# Side-chain edits in a minibinder against a Streptomyces scopuliridis protein

A histidine, set in a strand among tyrosine, leucine and valine side chains, marked the site addressed by this 86-residue helical minibinder. The target was a carboxypeptidase-like regulatory domain-containing protein from Streptomyces scopuliridis, possibly a single domain of it. All structures and binding outcomes here were predicted computationally, and none was measured experimentally.

Target sequence: MSPAASPAGRSIVSAVHGYVRTSEGEPVSAAVVTPVTSDGRQLDRVESLAGGSYLLSAPATGSYLLAASTEGRDARPQAVVIGEAPLVHDLVLEQMRSDPVKRG

Starting binder: SRIERVLELIKEVDYEEFKERVKEFAKRYKLENMSARELRALLLAIFKKVAKKKGLGKEELERFARVLERMSEKEKRAVIKFVIEN

Modelled complex:
Amino acid sequence: MSPAASPAGRSIVSAVHGYVRTSEGEPVSAAVVTPVTSDGRQLDRVESLAGGSYLLSAPATGSYLLAASTEGRDARPQAVVIGEAPLVHDLVLEQMRSDPVKRG
Amino acid sequence: SRIERVLELIKEVDYEEFKERVKEFAKRYKLENMSARELRALLLAIFKKVAKKKGLGKEELERFARVLERMSEKEKRAVIKFVIEN
């Protein structure tokens, strides 16, 4: 009747925290941040919270691409390496080129 | 106080689980070497895991994040110390 051994890896806090801002420095709430594994699998997305902050949980350490967007703005996917301690990484969203003055 | 609000929020989700996860992290990492932003990230990450396990969601995380946003580094460290010791 020994207690079951704890599974390995449960003490890992693999997460990314930071702020989502416009290129002008304004915080963006409700921006969608999507982590993608190095082999291309999308993980559960999150939305930025109060003040533009976001928190992503990763299932394991490793390399990820972070995609981020909101209405009318996005960021190029950015590579991060997520370790066992939380990573601080801010995201900057830029205006998409679909505004109403898009005449050639 | 902001410390009291954070502790109340932790109790609402699962104080003992939160405490255990903070203690596990502290066994592996020296918390005194973390920046204020890293401490915020740690507290948010642990709270999110605990809240999710209890079936609580974004509203609880957002309230916790709002209180943490106003807290100084000293206040965050006081919360962590209190949780480890109690």

Initially, binder helix 3 lay across target His17 and Leu55, helix 2 met target Val13 and Glu84 to Pro86, and helix 4 reached target Glu47 to Ala50. Each variant was made from, and compared with, the best design so far, called the reference. Edited positions always belong to the binder.

1. Lysine in place of Arg2 and alanine in place of Glu24 left predicted affinity essentially unchanged. Position 2, in helix 1, had no stable target contact with either residue. Ala24, in helix 2, only grazed target Ile12, and binder Leu61 lost its packing against target Leu49. Neither edit was kept.

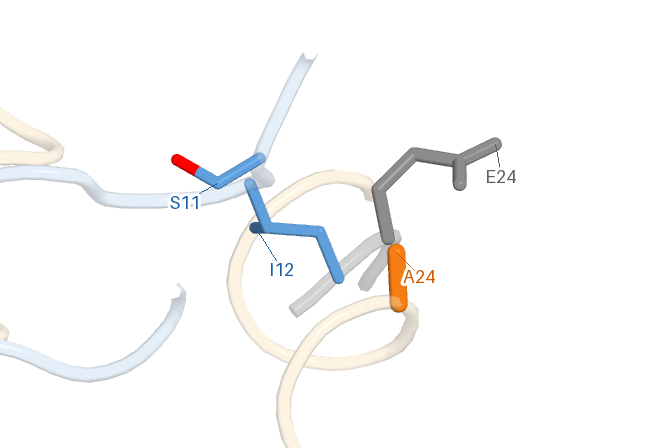
Alanine in place of Glu24 near target Ser11 and Ile12, with the old side chain gray, the new one orange and target residues blue. Dashes in these pictures mark polar contacts in a single prediction; the description keeps to bonds found in a majority of the models.

2. Glutamine in place of Ala41, with threonine in place of Glu62, was computed to be unfavorable, and the complex could not be placed reliably. Ala41 in helix 3 had nestled against target His17 and Pro86, whereas Glu62 in helix 4 only brushed target Ala50. Glutamine may have been too bulky, although the edits were not separated.

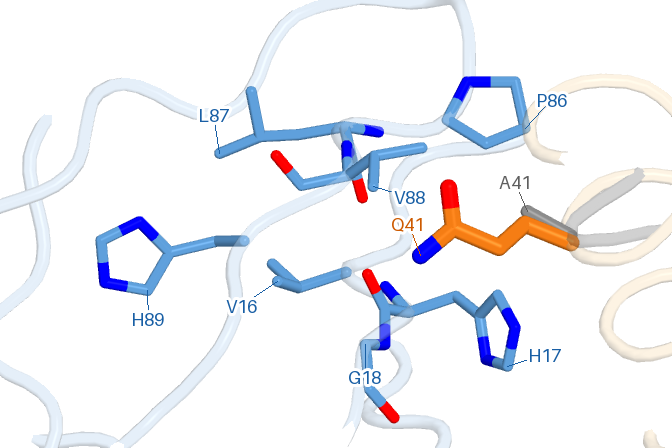
Glutamine in place of Ala41, laid onto the earlier pose, near target His17, Pro86 and Val88.

3. With glutamine in place of Arg37, predicted affinity fell and the binding geometry became uncertain. This helix 3 arginine had rested against target Val88 and formed a salt bridge with target Asp90. The single edit suggested that its charge and reach mattered, since glutamine is neutral and shorter.

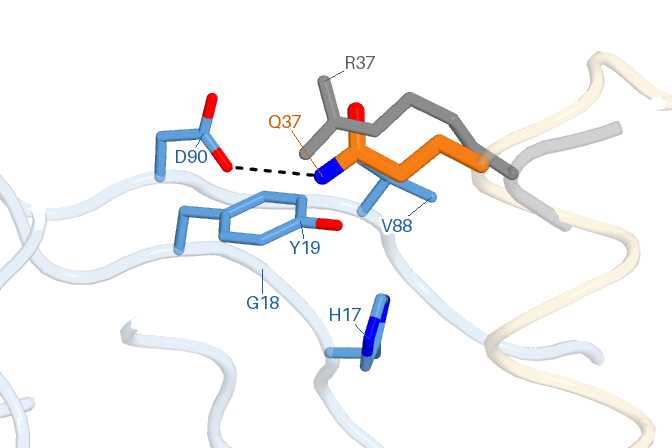
Glutamine in place of Arg37, with target Tyr19, Val88 and Asp90.

4. Proline in place of Leu42 and arginine in place of Glu69 came out behind in the prediction, without a dependable docking position. Leu42 had lain against target Val13 and Pro86, and proline could have distorted helix 3 there. The charge reversal in helix 4, where Glu69 skimmed target Tyr19, Ala50 and Gly51, may also have contributed.

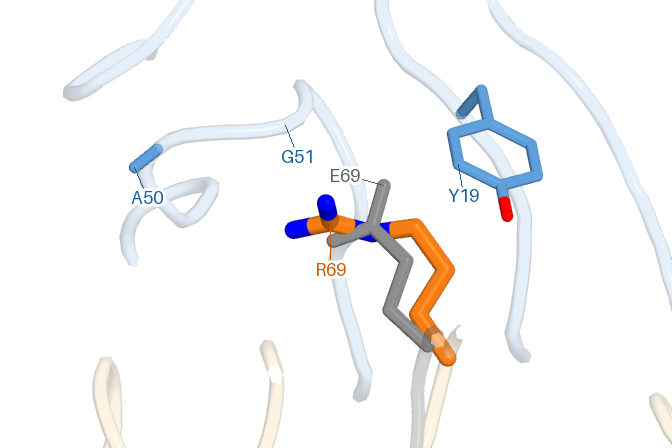
Arginine in place of Glu69, with target Tyr19, Ala50 and Gly51.

5. Alanine in place of Glu24 and lysine in place of Glu32 raised predicted affinity greatly, giving a new reference. Unlike the glutamate, Ala24 settled against target Arg10 and Ser11, which binder Arg21 and Arg28 respectively also engaged. Loop position 32 made no lasting contact before or after. Because Ala24 had brought no gain in variant 1, the improvement could not be credited to it alone.

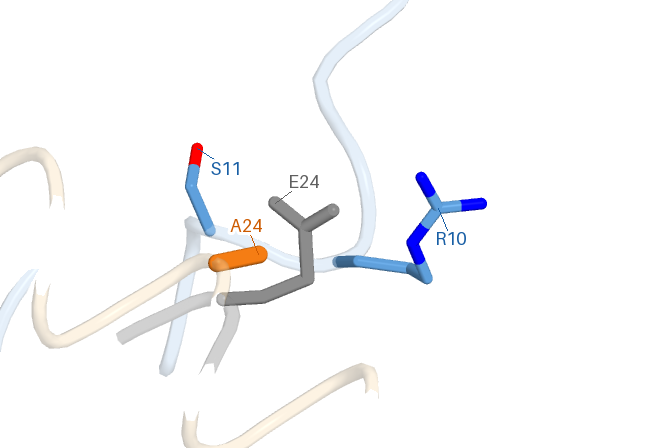
Alanine in place of Glu24, with target Arg10 and Ser11.

6. Glutamate in place of Arg21, glycine in place of Ala24, and leucine in place of both Arg37 and Arg40 were computed to be strongly unfavorable. Helix 2 retained only faint contact with target Arg10 and Ser11 at the edited positions. Leu37 still met target Val88 but could not pair with Asp90. Leu40's closer contact with target His17 apparently did not compensate.

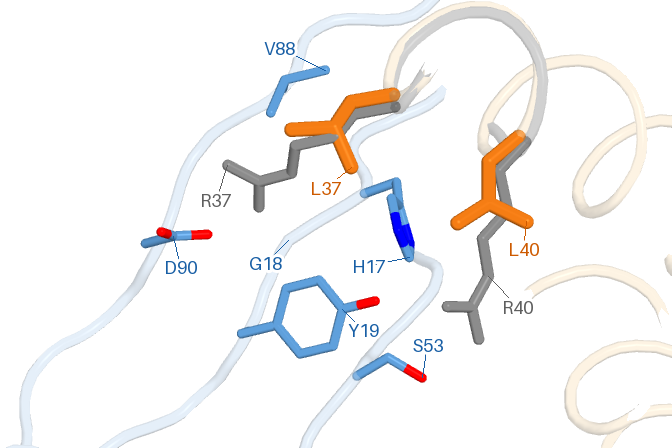
Leucine in place of Arg37 and Arg40, with target His17, Tyr19, Val88 and Asp90.

7. Aspartate in place of both Glu38 and Glu69 lowered predicted affinity sharply and left the binder's placement unresolved. Glu38 in helix 3 had only grazed target Pro86 and Val88, while Glu69 had hydrogen-bonded to target Tyr19. Aspartate preserves charge but may have been too short for that bond, and it also favors helices less.

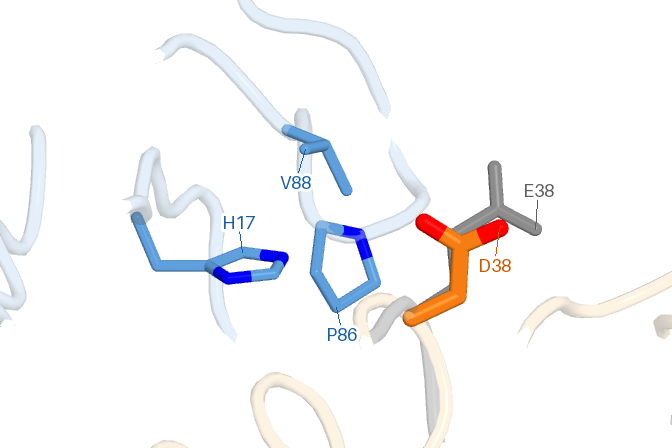
Aspartate in place of Glu38, with target His17, Pro86 and Val88.

8. Threonine in place of Glu38 came out ahead in the prediction and became the reference. Both residues made only marginal contact with target Pro86 and Val88. Elsewhere, binder Glu20 reached target Arg10, and binder Tyr29 let go of target Glu84. Removing a charge beside nonpolar residues may have helped, but the contacts offered no clear explanation.

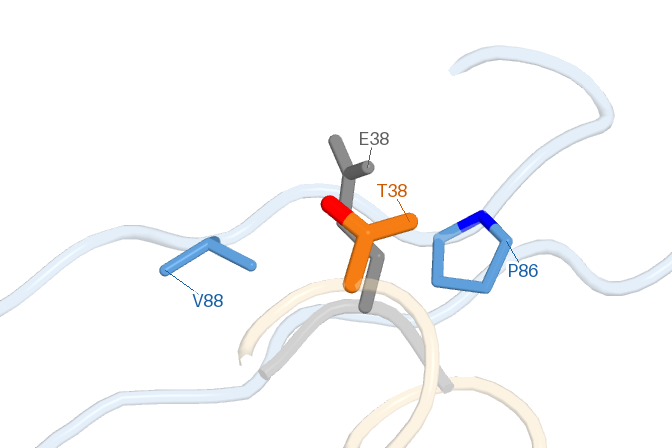
Threonine in place of Glu38, with target Pro86 and Val88.

9. Phenylalanine in place of Tyr29, methionine in place of Leu44, tyrosine in place of Lys53 and isoleucine in place of Glu69 came out far behind in the prediction. No trustworthy complex emerged. Tyr29 had lain against target Ala85 and Leu44 against target His17 and Leu55, while Lys53 had no persistent partner. Isoleucine could not reproduce Glu69's hydrogen bond to target Tyr19, one possible cause among several.

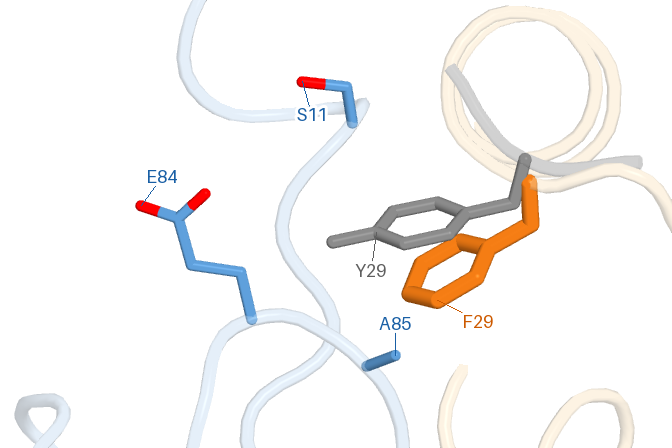
Phenylalanine in place of Tyr29, laid onto the earlier pose, near target Ser11, Glu84 and Ala85.

10. With glutamate in place of Phe25 and leucine in place of Arg37, predicted affinity fell steeply and the arrangement was again uncertain. Phe25 in helix 2 had covered target Val13, Ala85 and Pro86, a nonpolar patch probably ill suited to a carboxylate. Leucine also removed the charge that had paired with target Asp90.

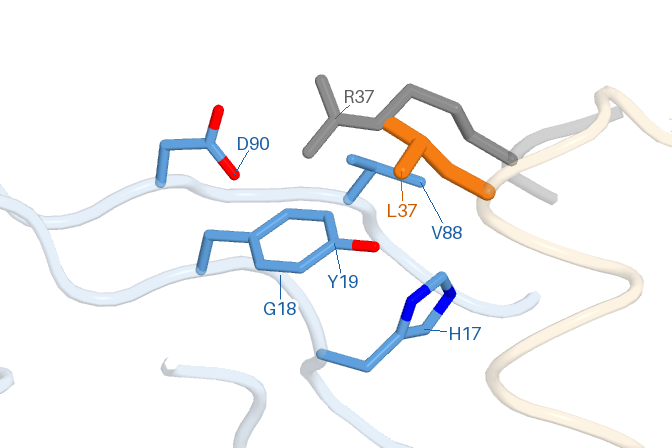
Leucine in place of Arg37, with target Tyr19, Val88 and Asp90.

11. Histidine in place of Tyr29 and arginine in place of Lys58 were computed to be favorable, and both were carried forward. In the loop after helix 2, His29 exchanged contact with target Ala85 for Glu84, and its smaller polar ring hydrogen-bonded to the backbone of target Ser11. Arg58 in helix 4 preserved the salt bridge to target Glu47. Binder Glu62 also bonded to the backbone of target Ala50, so the added hydrogen bonding plausibly helped.

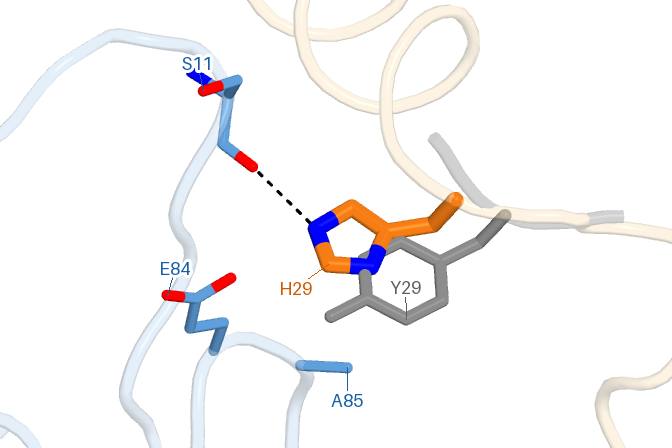
Histidine in place of Tyr29, with target Ser11, Glu84 and Ala85.

12. Predicted affinity rose with arginine in place of Glu20, tyrosine in place of Met34 and Phe82, and valine in place of Ala65, making this the reference. Arg20 in helix 2 lay against target Arg10 despite their like charges. Val65 in helix 4 extended a light contact with target Leu49 to His17, Tyr19 and Ser53. Loop residue 34 still only brushed target Ala85, and position 82 in helix 5 stayed disengaged. Binder Arg37 and Arg58 gained packing against target Tyr19 and Leu49 respectively, suggesting a closer fit overall.

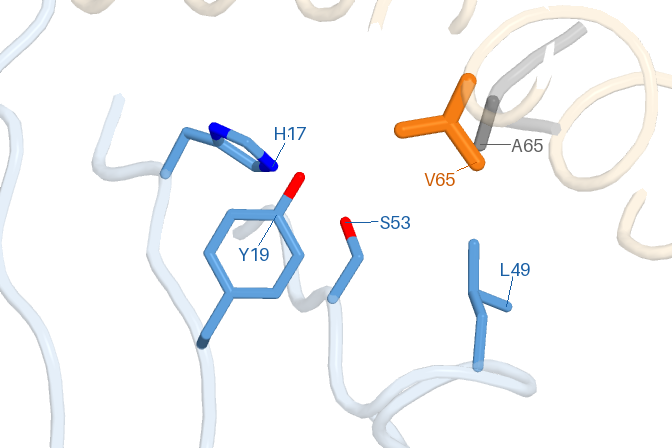
Valine in place of Ala65, with target His17, Tyr19, Leu49 and Ser53.

13. Glutamine in place of Phe25 and methionine in place of Leu44 came out behind in the prediction. Met44 preserved the contacts with target His17 and Leu55. Gln25 met target Ile12 and Val13 and bonded to the backbone of Glu84, but gave up Ala85 and Pro86. Binder Glu17 also lost its salt bridge to target Arg10, consistent with a disturbed helix 2.

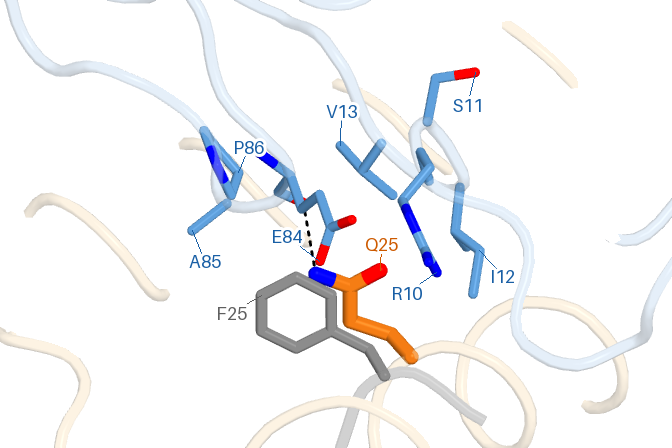
Glutamine in place of Phe25, with target Ile12, Val13, Glu84, Ala85 and Pro86.

14. Tyrosine in place of both Phe25 and Glu62 was computed to be highly unfavorable. Tyr25 met target Ile12 and Val13 but no longer Ala85 and Pro86, perhaps because its hydroxyl did not fit. Tyr62 leaned against target Ala50 without the glutamate's backbone hydrogen bond or Leu49 contact. The salt bridge from binder Glu17 to target Arg10 disappeared too.

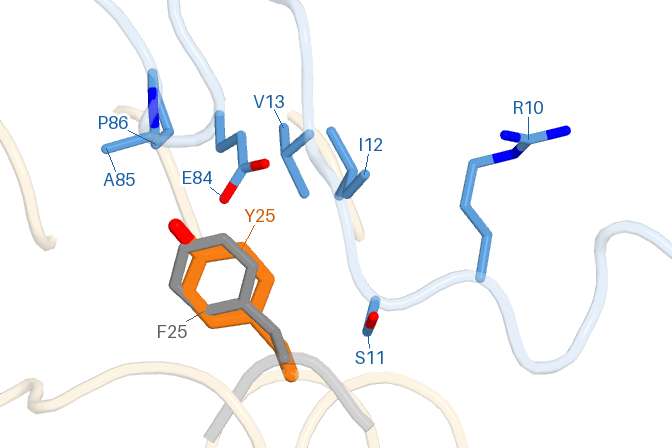
Tyrosine in place of Phe25, with target Ile12, Val13, Ala85 and Pro86.

15. Tyrosine in place of Arg28 and valine in place of Tyr34 lowered predicted affinity. Tyr28 in helix 2 stayed against target Ser11 but lacked the charge for the salt bridge to Glu84, a plausible cost. Val34 lost the faint contact with target Ala85, and binder Arg37 withdrew from target Tyr19.

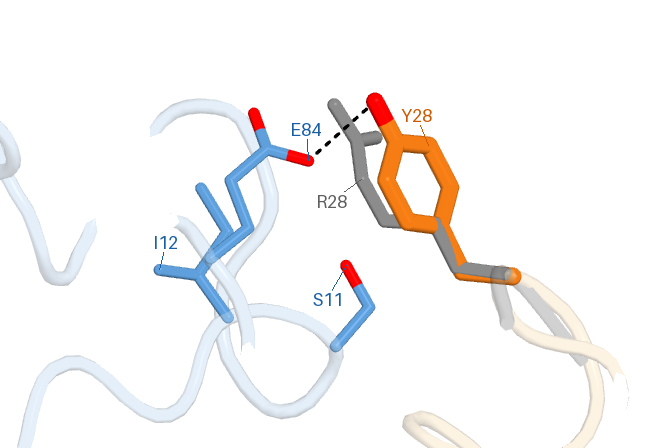
Tyrosine in place of Arg28, with target Ser11, Ile12 and Glu84.

16. Methionine in place of Leu61 came out about level in the prediction and was not retained. Contact between this helix 4 position and target Leu49 loosened, while binder Glu62 gained packing against target Ala50. Either nonpolar side chain seemed acceptable.

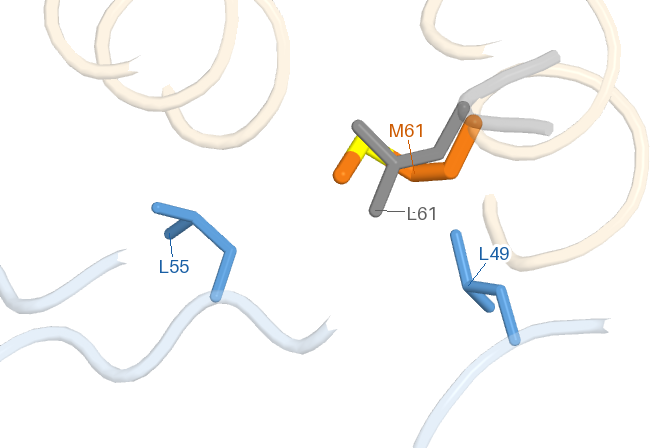
Methionine in place of Leu61, with target Leu49 and Leu55.

17. With leucine in place of Phe25 and valine in place of Ile46, predicted affinity dropped substantially. Leu25 reached target Ile12 and Val13 but not Ala85 or Pro86, suggesting that hydrophobicity alone could not replace the ring. Val46 in helix 3 lost a slight contact with target Val13, and binder Glu17 again parted from target Arg10.

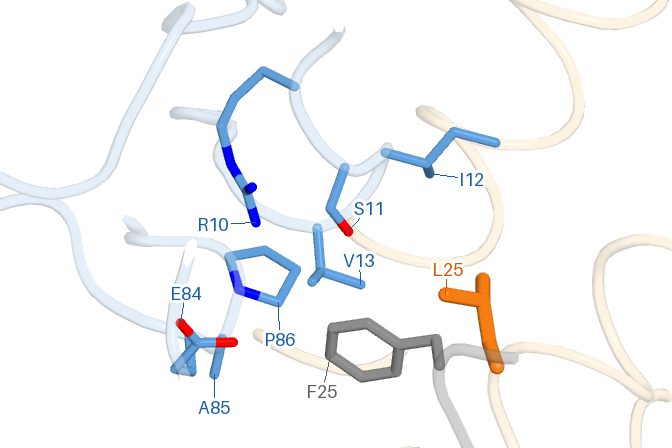
Leucine in place of Phe25, with target Ile12, Val13, Ala85 and Pro86.

18. Arginine in place of Glu17, aspartate in place of Arg20, serine in place of Ala41 and valine in place of Glu69 came out far behind in the prediction. The binder docked differently, with positions 17 and 20 detached from target Arg10. Ser41 lay at target Leu49 instead of His17 and Pro86, and Val69 at target Val13 and Leu55 instead of Tyr19. Altering several anchors together probably undermined the original orientation.

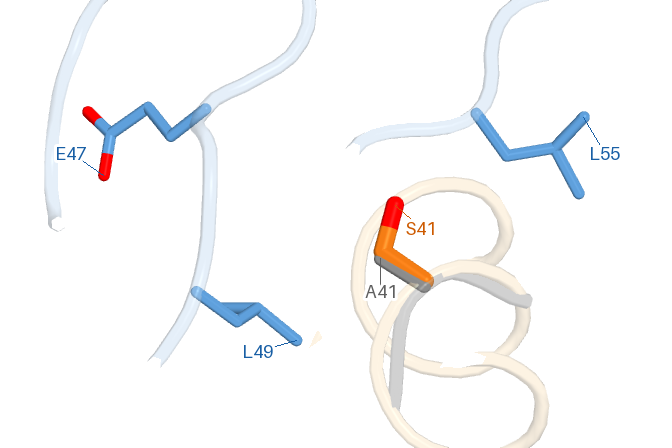
Serine in place of Ala41, with the old binder laid onto the new pose, near target Glu47, Leu49 and Leu55.

Variant 12 was the best design overall, with a confidently modelled interface and predicted affinity far above the start. It carried Arg20, Ala24, His29, Lys32, Tyr34, Thr38, Arg58, Val65 and Tyr82.

Final binder: SRIERVLELIKEVDYEEFKRRVKAFAKRHKLKNYSARTLRALLLAIFKKVAKKKGLGREELERFVRVLERMSEKEKRAVIKYVIEN

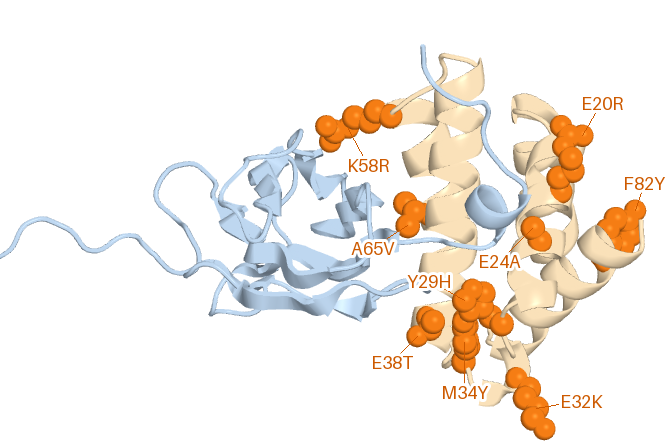
The final complex, with the target pale blue, the binder pale orange and side chains differing from the start as orange spheres.

For this target, the predictions favored a nonpolar center: binder Phe25 spanning target Val13, Ala85 and Pro86, a small Ala41 against target His17 and Pro86, and binder Leu42, Leu44 and Ala45 covering target Val13, His17 and Leu55. Around it they favored long charged side chains, with binder Arg37 at target Asp90, Arg28 at target Glu84, Arg58 at target Glu47 and Glu17 at target Arg10. Binder His29, Glu62 and Glu69 supplied hydrogen bonds to target Ser11, Ala50 and Tyr19 respectively, and threonine was preferred to glutamate at binder position 38.

The predictions argued against replacing binder Phe25, Ala41 or Glu69, neutralizing Arg28 or Arg37, and putting proline in helix 3. Of these cautions, only the one for Arg37 rested on an isolated edit; the others were inferred from combinations.